# Design review: a minibinder for a Saccharomonospora polyketide cyclase family protein

The binder covers the target's N-terminal strand and the face of a neighbouring helix, which carries aromatic side chains and some charged ones. The target is a Saccharomonospora protein of the polyketide cyclase / dehydrase and lipid transport family. All structures and binding changes here are computed predictions, not observations.

Target sequence: MITITHTQTVGASPDQWEHCLERLERKARAPMGFVPAIVGCSVLAEYDDGFLRRIELPDGTRLRERVFVHSADHFVFDQVDDPDLTAIENRLTVSEGEIRFTIRVTLSAKGTERAFGDVEWFRGTHDYFGSTVESIVAGLAAHRD

Starting binder, 63 residues: MFEITFKLPNSSITFEIDEVDEDQVDKLAEMLYDAYVSVTPNNTLTPEDFREYVKEVKKKEKQ

The predicted pose of the binder on its target:
Amino acid sequence: MITITHTQTVGASPDQWEHCLERLERKARAPMGFVPAIVGCSVLAEYDDGFLRRIELPDGTRLRERVFVHSADHFVFDQVDDPDLTAIENRLTVSEGEIRFTIRVTLSAKGTERAFGDVEWFRGTHDYFGSTVESIVAGLAAHRD
Amino acid sequence: MFEITFKLPNSSITFEIDEVDEDQVDKLAEMLYDAYVSVTPNNTLTPEDFREYVKEVKKKEKQ
Repeated sequence: MITITHTQTVGASPDQWEHCLERLERKARAPMGFVPAIVGCSVLAEYDDGFLRRIELPDGTRLRERVFVHSADHFVFDQVDDPDLTAIENRLTVSEGEIRFTIRVTLSAKGTERAFGDVEWFRGTHDYFGSTVESIVAGLAAHRD
Repeated sequence: MFEITFKLPNSSITFEIDEVDEDQVDKLAEMLYDAYVSVTPNNTLTPEDFREYVKEVKKKEKQ
């Protein structure tokens, strides 16, 4: 099993912590504008511990994600419809006077096998999540709406 | 378990790989080298360095 973790400093001071938390939740429910590859999102169901969402990609692919909200700074997106991924975590932390955002991606057994068989797919995968972290961090640091 | 982190000024990327069969050592080293080159602007390590790293970690796991 392969896990890929990207961490990046958010260009916001620690006294903007609550602002970043609000945006992290907003992103989880309406990721358009934070995650470039997501062109649509619907929340299909609400639960005590999170929700079920369906995202739409530019090619029309629709994927369900079971979102667990462990805390305002910790979301887990269990991948229902992606055969290559098990889960994506979002985490916001404060370390050494800086706010940091982390994406942790866990490949499925099929995704792990694919990574060993196709280095270009593996590179495209971690490059994509690196670019996604950069885009999310920019959204977290943005001015108030 | 293999764990390697590439650190940059404002970011990092960590790869964690569970259980690698002996016949996957060269492929894992290729994957890690490719990732290293893709994220590190001043790359001084070689493919052979990653092969040695993977072999060393596997040897320690047998202990």

The binder's second strand pairs with the target strand through backbone hydrogen bonds, while its first helix lies against the target helix. Each round makes several replacements in the reference, the best design so far. Residues numbered 10 to 61 below are the binder's; those numbered lower or higher are the target's unless stated otherwise.

## Round 1

T14G, F15Y, E16N and D34Y span strand and helix. Binder Thr14 pairs with target Thr5, and Phe15 rests against Ile4, Phe122 and His126. Glu16 and Asp34 form salt bridges with target Arg104 and Arg123, respectively.

The variant is a poorer predicted binder. Tyr15 hydrogen-bonds to His126 and Tyr34 to Asp127, but both salt bridges go, and binder Glu30 and Met31 lose touch with Val119 and Ala115. Glycine's flexibility may also weaken the strand.

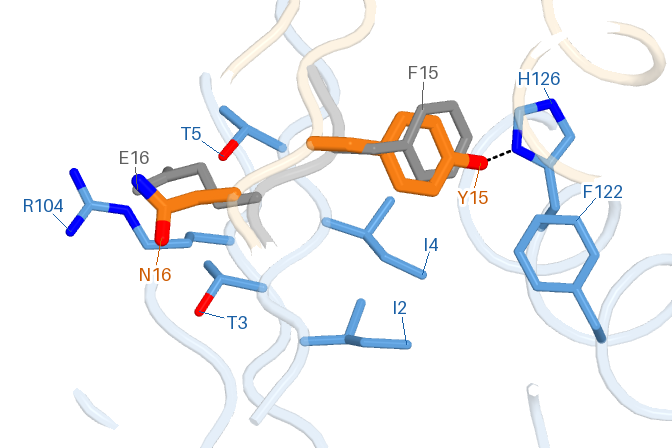
F15Y and E16N near target Ile4, Arg104 and His126, with old side chains gray, new ones orange and target residues blue. These views use one predicted model apiece and draw its polar contacts as dashes; the description keeps to bonds found in a majority of the models.

## Round 2

I17P changes a strand residue touching target Ile2. K27L, E30L and D34I make the helix more hydrophobic where Lys27 meets target Phe116 and the two acids meet Val119.

The predicted loss is large, and no reliable complex emerges. Proline is a plausible cause, since it lacks an amide hydrogen and distorts strands, but its effect is not isolated.

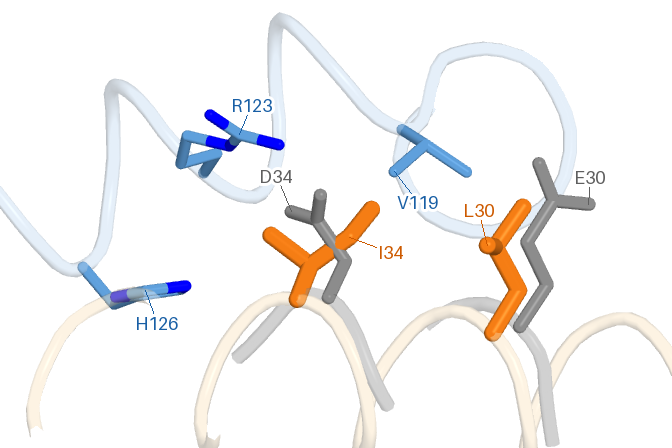
D34I and E30L, laid onto the earlier design's pose, beside target Val119, Arg123 and His126.

## Round 3

The replacements are N10Q, S12K, I13V and D34S. Binder Asn10 and Ser12 pair with target Thr9 and Thr7, Ile13 touches Ile4, His6 and His126, and Asp34 bridges to Arg123.

Predicted affinity falls. The backbone pairing survives, but Val13 reaches only His6, and Ser34 hardly meets the target helix. Shortening both side chains may leave too little contact there.

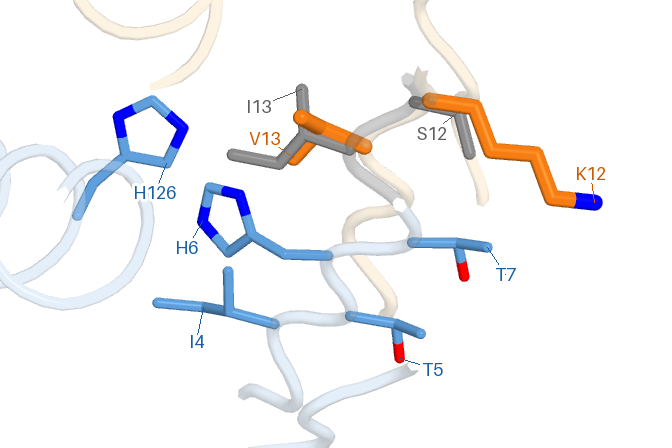
I13V and S12K with target Ile4, His6, Thr7 and His126.

## Round 4

I13S, T14Q, E16Q and D18F run along the binder strand into the next loop. Ile13 lies against target Ile4, His6 and His126, while Thr14, Glu16 and Asp18 bond to the backbone of Thr5, Thr3 and Met1.

This design ranks far worse, and its placement is uncertain. A small polar serine probably cannot supply the hydrophobic contact of Ile13, though the other changes may contribute.

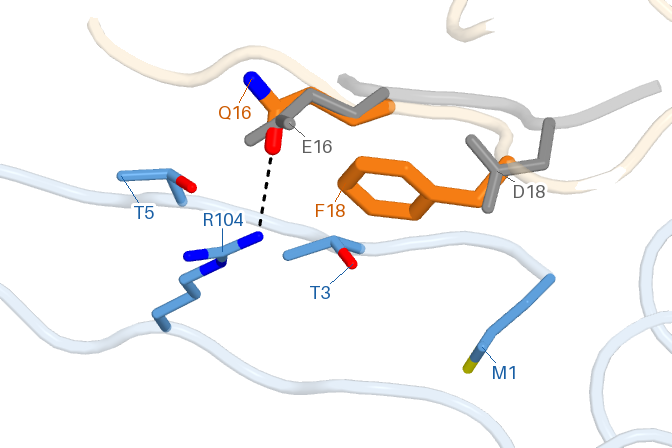
E16Q and D18F near target Met1, Thr3 and Arg104.

## Round 5

S12P, T14A and D18S replace binder residues paired with target Thr7, Thr5 and Met1. F15I replaces the ring against Ile4, Phe122 and His126.

Predicted affinity drops sharply, with no dependable binding geometry. Proline cannot donate a backbone hydrogen bond, so it likely disrupts the pairing with Thr7. That leaves little to infer about Ile15.

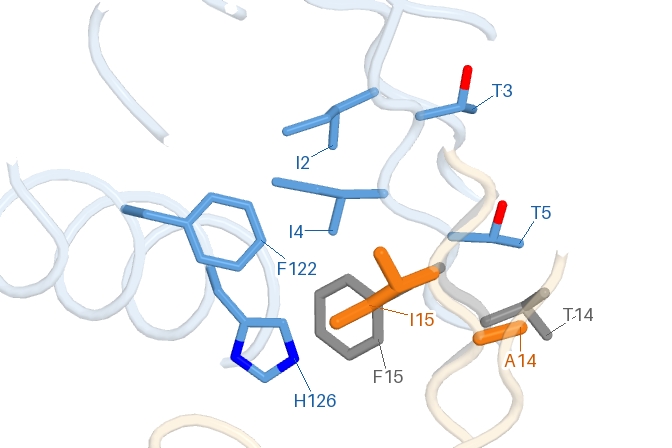
F15I and T14A beside target Ile4, Thr5, Phe122 and His126.

## Round 6

N10A and S11T alter binder residues that meet target Thr9 and Gln8. F15R replaces the ring beside Ile4 and Phe122, and E16N the partner of Arg104.

The result is a much poorer predicted binder that cannot be positioned with confidence. Arginine puts a charge among hydrophobic side chains, which is probably costly.

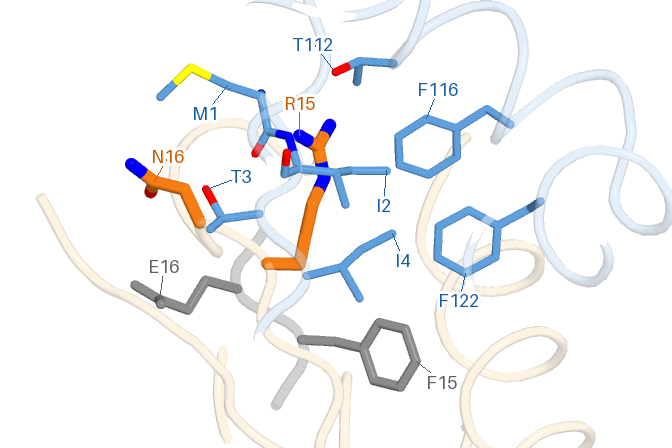
F15R and E16N, laid onto the earlier design's pose, near target Ile2, Ile4, Phe116 and Phe122.

## Round 7

This round combines S12N, F15Y, E16D and L28A. Binder Ser12 pairs with target Thr7, Phe15 touches Ile4, Phe122 and His126, Glu16 reaches Arg104, and Leu28 leans on Phe116.

A large predicted loss follows. Tyr15 bonds to His126 but leaves Phe122, Asp16 makes no salt bridge, and Ala28 only grazes Phe116. Binder Asn10 and Ser11 also lose their contacts, suggesting a loosening at both ends of the interface.

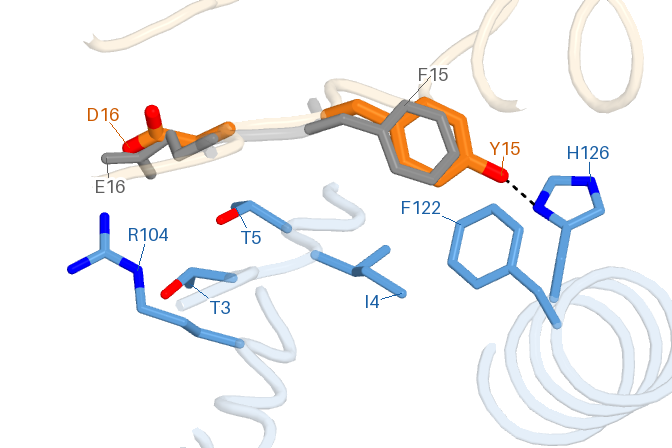
F15Y and E16D with target Arg104, Phe122 and His126.

## Round 8

T14L and E16S change binder residues paired with target Thr5 and Thr3. K27L alters a contact with Phe116, and D34E lengthens the acid that meets Arg123.

The variant ranks far below the reference. Backbone pairing holds and Leu27 still touches Phe116, but neither Ser16 nor Glu34 forms a salt bridge. Losing both without new contacts may matter, although it hardly explains so large a drop.

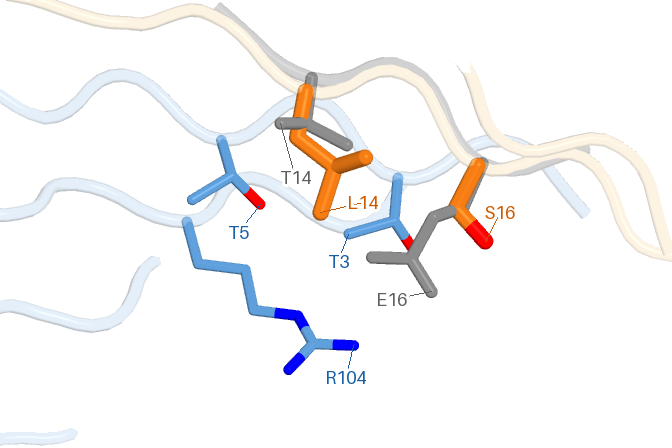
E16S and T14L near target Thr3, Thr5 and Arg104.

## Round 9

S11A, I13V, F15I and E16I all fall on the binder strand. Ser11 touches target Gln8, Ile13 and Phe15 share Ile4 and His126, and Glu16 bridges to Arg104.

Predicted affinity declines. Val13 keeps His6 and His126, Ile15 makes only marginal contact, and the Arg104 bridge goes. Neither shortened side chain now covers Ile4, a possible source of the loss.

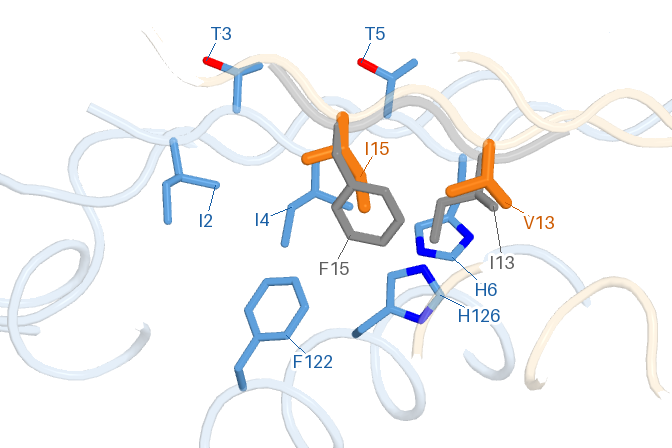
I13V and F15I beside target Ile4, His6, Phe122 and His126.

## Round 10

N10L changes the binder residue paired with target Thr9. On the helix, L28M, D34S and S38T replace a contact with Phe116, the partner of Arg123 and a serine skimming His126.

The design ranks worse. Leu10 adds contact with Thr9 and Thr38 with His126, but Met28 and Ser34 scarcely reach the target. As in round 3, serine seems to offer too little at position 34.

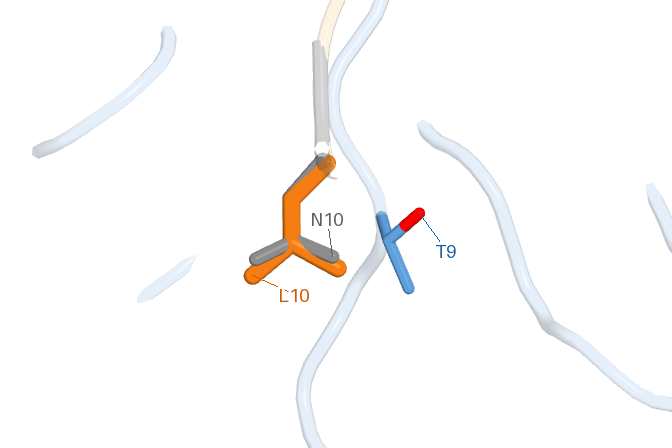
N10L beside target Thr9.

## Round 11

I13V and I17V shorten binder strand residues touching target Ile4, His6 and His126, and Ile2, respectively. K27S replaces the lysine against Phe116, and D34I the acid bridging to Arg123.

This is a better predicted binder and becomes the reference, with all four replacements carried forward. Ile34 lies against Phe122, Arg123 and His126, Ser27 hydrogen-bonds to the backbone of Phe116, and Val17 touches both Ile2 and Phe116. Val13 loses Ile4, while binder Phe15 trades Ile4 and His126 for Ile2. Closer hydrophobic packing against the target helix may outweigh the lost salt bridge, but no single change can take the credit.

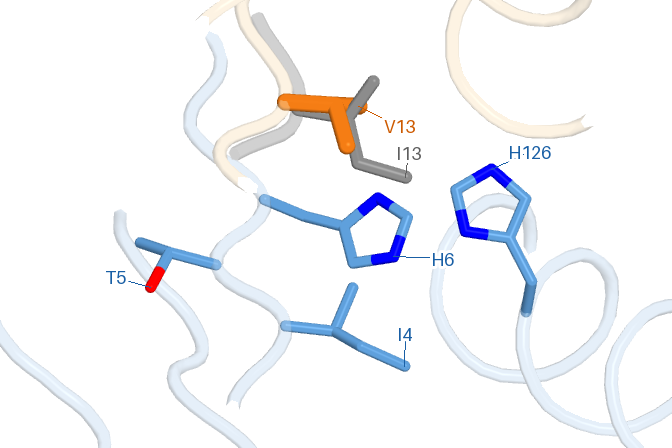
I13V with target Ile4, His6 and His126.

## Round 12

E16Y replaces the partner of target Arg104, and D18E an acid bonded to the Met1 backbone. S27A and E30Q alter the hydrogen bond to Phe116 and a contact with Val119.

Predicted affinity is essentially unchanged, so the reference stays. Tyr16 keeps Thr3, Glu18 pairs with Met1, and Ala27 and Gln30 still touch their partners. The Arg104 bridge and the Ser27 hydrogen bond both vanish, suggesting that neither is essential.

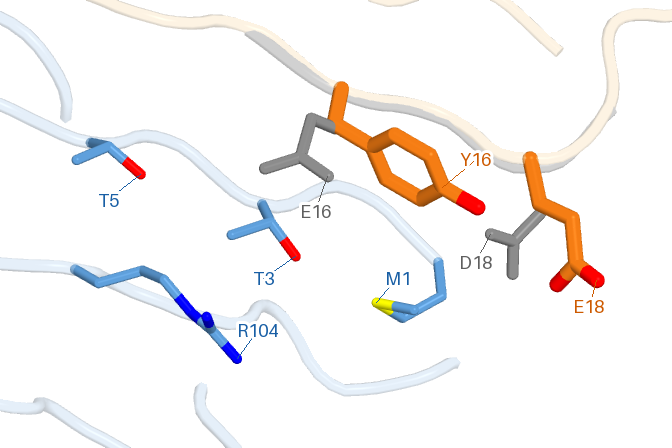
E16Y and D18E near target Met1, Thr3 and Arg104.

## Round 13

The replacements are V13E, V17A, A35V and S38T. Binder Val13 touches target His6 and His126, and Val17 touches Ile2 and Phe116. Ala35 brushes His126, to which Ser38 hydrogen-bonds.

Predicted affinity falls steeply. Glu13 bonds to both histidines and Val35 reaches Phe122 and His126, but Ala17 and Thr38 make little contact, and binder Asn10 separates from Thr9. The new polar bonds probably do not repay burying an acid and giving up the Val17 packing.

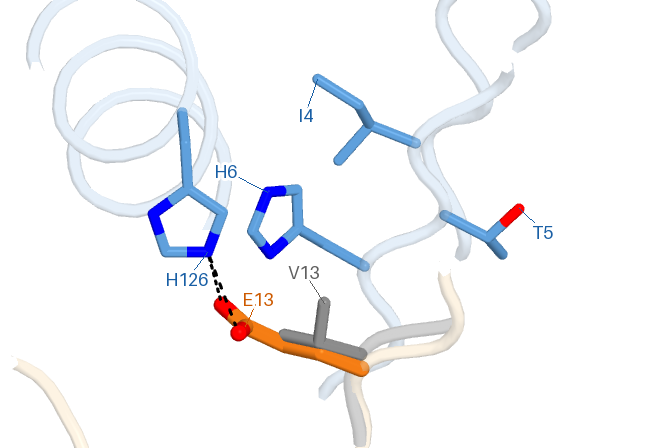
V13E beside target His6 and His126.

## Round 14

S11A and A35M change binder residues only loosely touching target Gln8 and His126. E16I replaces the partner of Arg104, and T40V a loop residue with no lasting target contact.

The variant ranks about level, and the reference is kept. Met35 meets Phe122 and His126, while binder Val13 and Ile34 lose His126, so contact seems merely redistributed. Ile16 keeps the backbone pairing without the salt bridge.

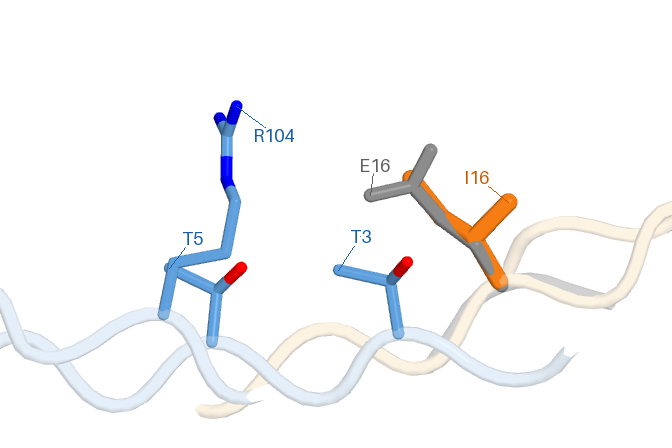
E16I with target Thr3, Thr5 and Arg104.

## Round 15

F15I replaces the ring now against target Ile2 and Phe122, and E16T the acid that meets Thr3 and Arg104. K58V and E61Q lie on the binder's second helix, without steady target contact.

The outcome is a predicted gain, and all four pass into the new reference. Ile15 settles against Ile4, Thr16 stays paired with Thr3, and binder Asp18 engages Met1 more fully. Val13 loses His126, and Val17 loses Phe116. Side chains branched at the beta carbon favor strands, which may help. F15I also appears in the losses of rounds 5 and 9, so any benefit probably depends on its neighbours. The distant replacements could contribute indirectly.

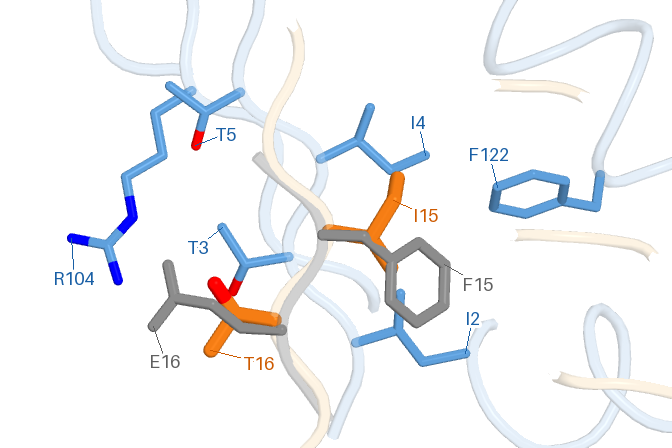
E16T and F15I near target Thr3, Ile4, Arg104 and Phe122.

## Round 16

S11H, I15M, S27E and A35G are tested together. Binder Ile15 touches target Ile4 and Ser27 bonds to the Phe116 backbone, while Ser11 and Ala35 only skim the target.

This is a far poorer predicted binder. His11 bonds to His6, Met15 swaps Ile4 for Phe122, and Glu27 keeps Phe116 without the hydrogen bond. Glycine may destabilize the helix, and methionine may brace the strand less well than isoleucine.

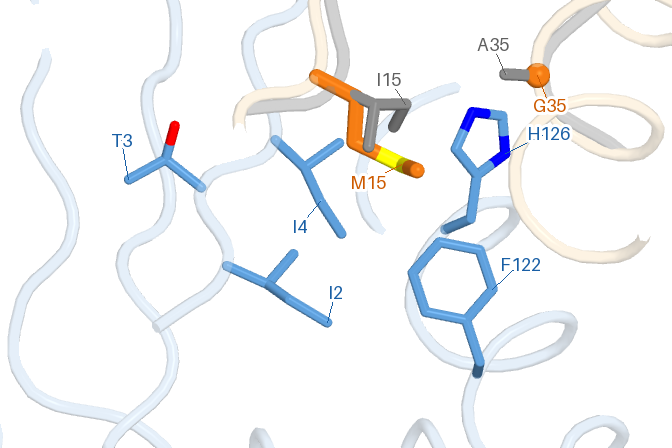
I15M and A35G with target Ile4, Phe122 and His126.

## Round 17

N10L, S11L and T16H change binder residues near target Thr9, Gln8 and Thr3. M31V shortens a helix side chain spanning Ile2, Ala115, Phe116 and Phe122.

The design ranks below the reference. Leu11 gains Gln8 and the strand pairing holds, but Val31 reaches only Phe122. Methionine's length is probably what lets it fill the space between the target's strand and helix.

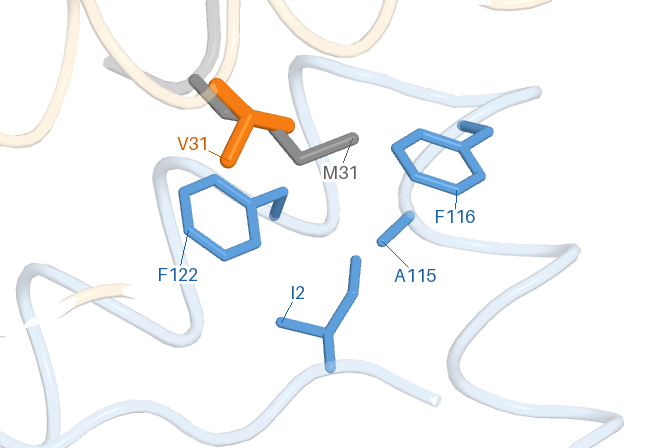
M31V beside target Ile2, Ala115, Phe116 and Phe122.

## Round 18

I15T and D18G replace binder residues against target Ile4 and Met1. Q24N and L28M alter side chains that touch Phe116, the latter only lightly.

The predicted loss is large. Thr15 leaves Ile4 and Gly18 keeps only its backbone bond to Met1, while the helix contacts change little. Threonine shares isoleucine's branching, so its poor contact suggests that position 15 also needs hydrophobic bulk.

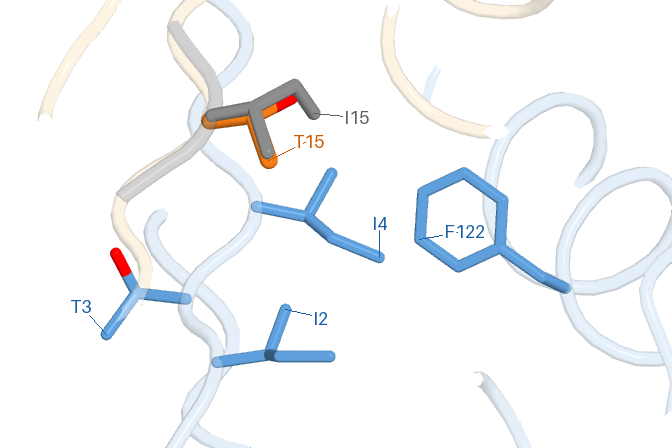
I15T with target Ile2, Ile4 and Phe122.

## What the predictions favor

The best design comes from round 15 and carries I13V, F15I, E16T, I17V, K27S, D34I, K58V and E61Q. It ranks better than the start, with a confidently modelled interface.

Final binder: MFEITFKLPNSSVTITVDEVDEDQVDSLAEMLYIAYVSVTPNNTLTPEDFREYVKEVVKKQKQ

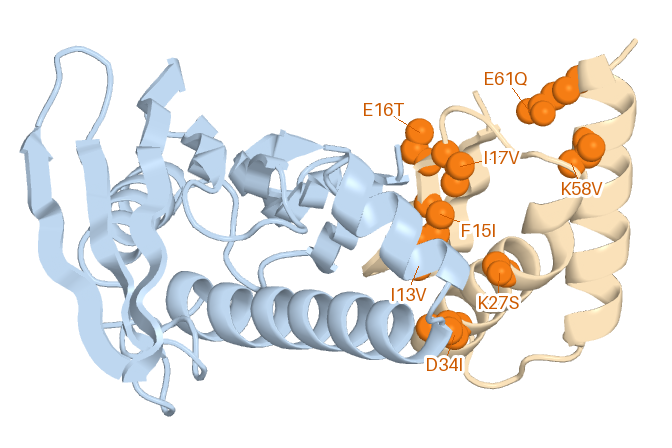
The whole final complex, with the target pale blue, the binder pale orange and side chains that differ from the start as orange spheres.

The predictions favor unbroken backbone pairing from binder positions 10, 12, 14, 16 and 18 to target Thr9, Thr7, Thr5, Thr3 and Met1. Between these, branched hydrophobic side chains suit positions 13, 15 and 17, facing target His6, Ile4 and Ile2. Position 16 accepts varied side chains, and its bridge to Arg104 appears dispensable.

On the binder helix, they favor a long hydrophobic residue at 31 reaching Ile2, Phe116 and Phe122, and isoleucine at 34 against Phe122, Arg123 and His126. A small residue at 27 suits Phe116, with Gln24 alongside and Glu30 against Val119. Binder Lys7 remains near the like charge of target Arg100, an untested liability.

Because replacements always come in groups, the cautions are inferences: avoid proline in the pairing strand, glycine in the strand or helix, charged or small polar residues at 13 and 15, and side chains too short to reach the target at 17, 31 and 34.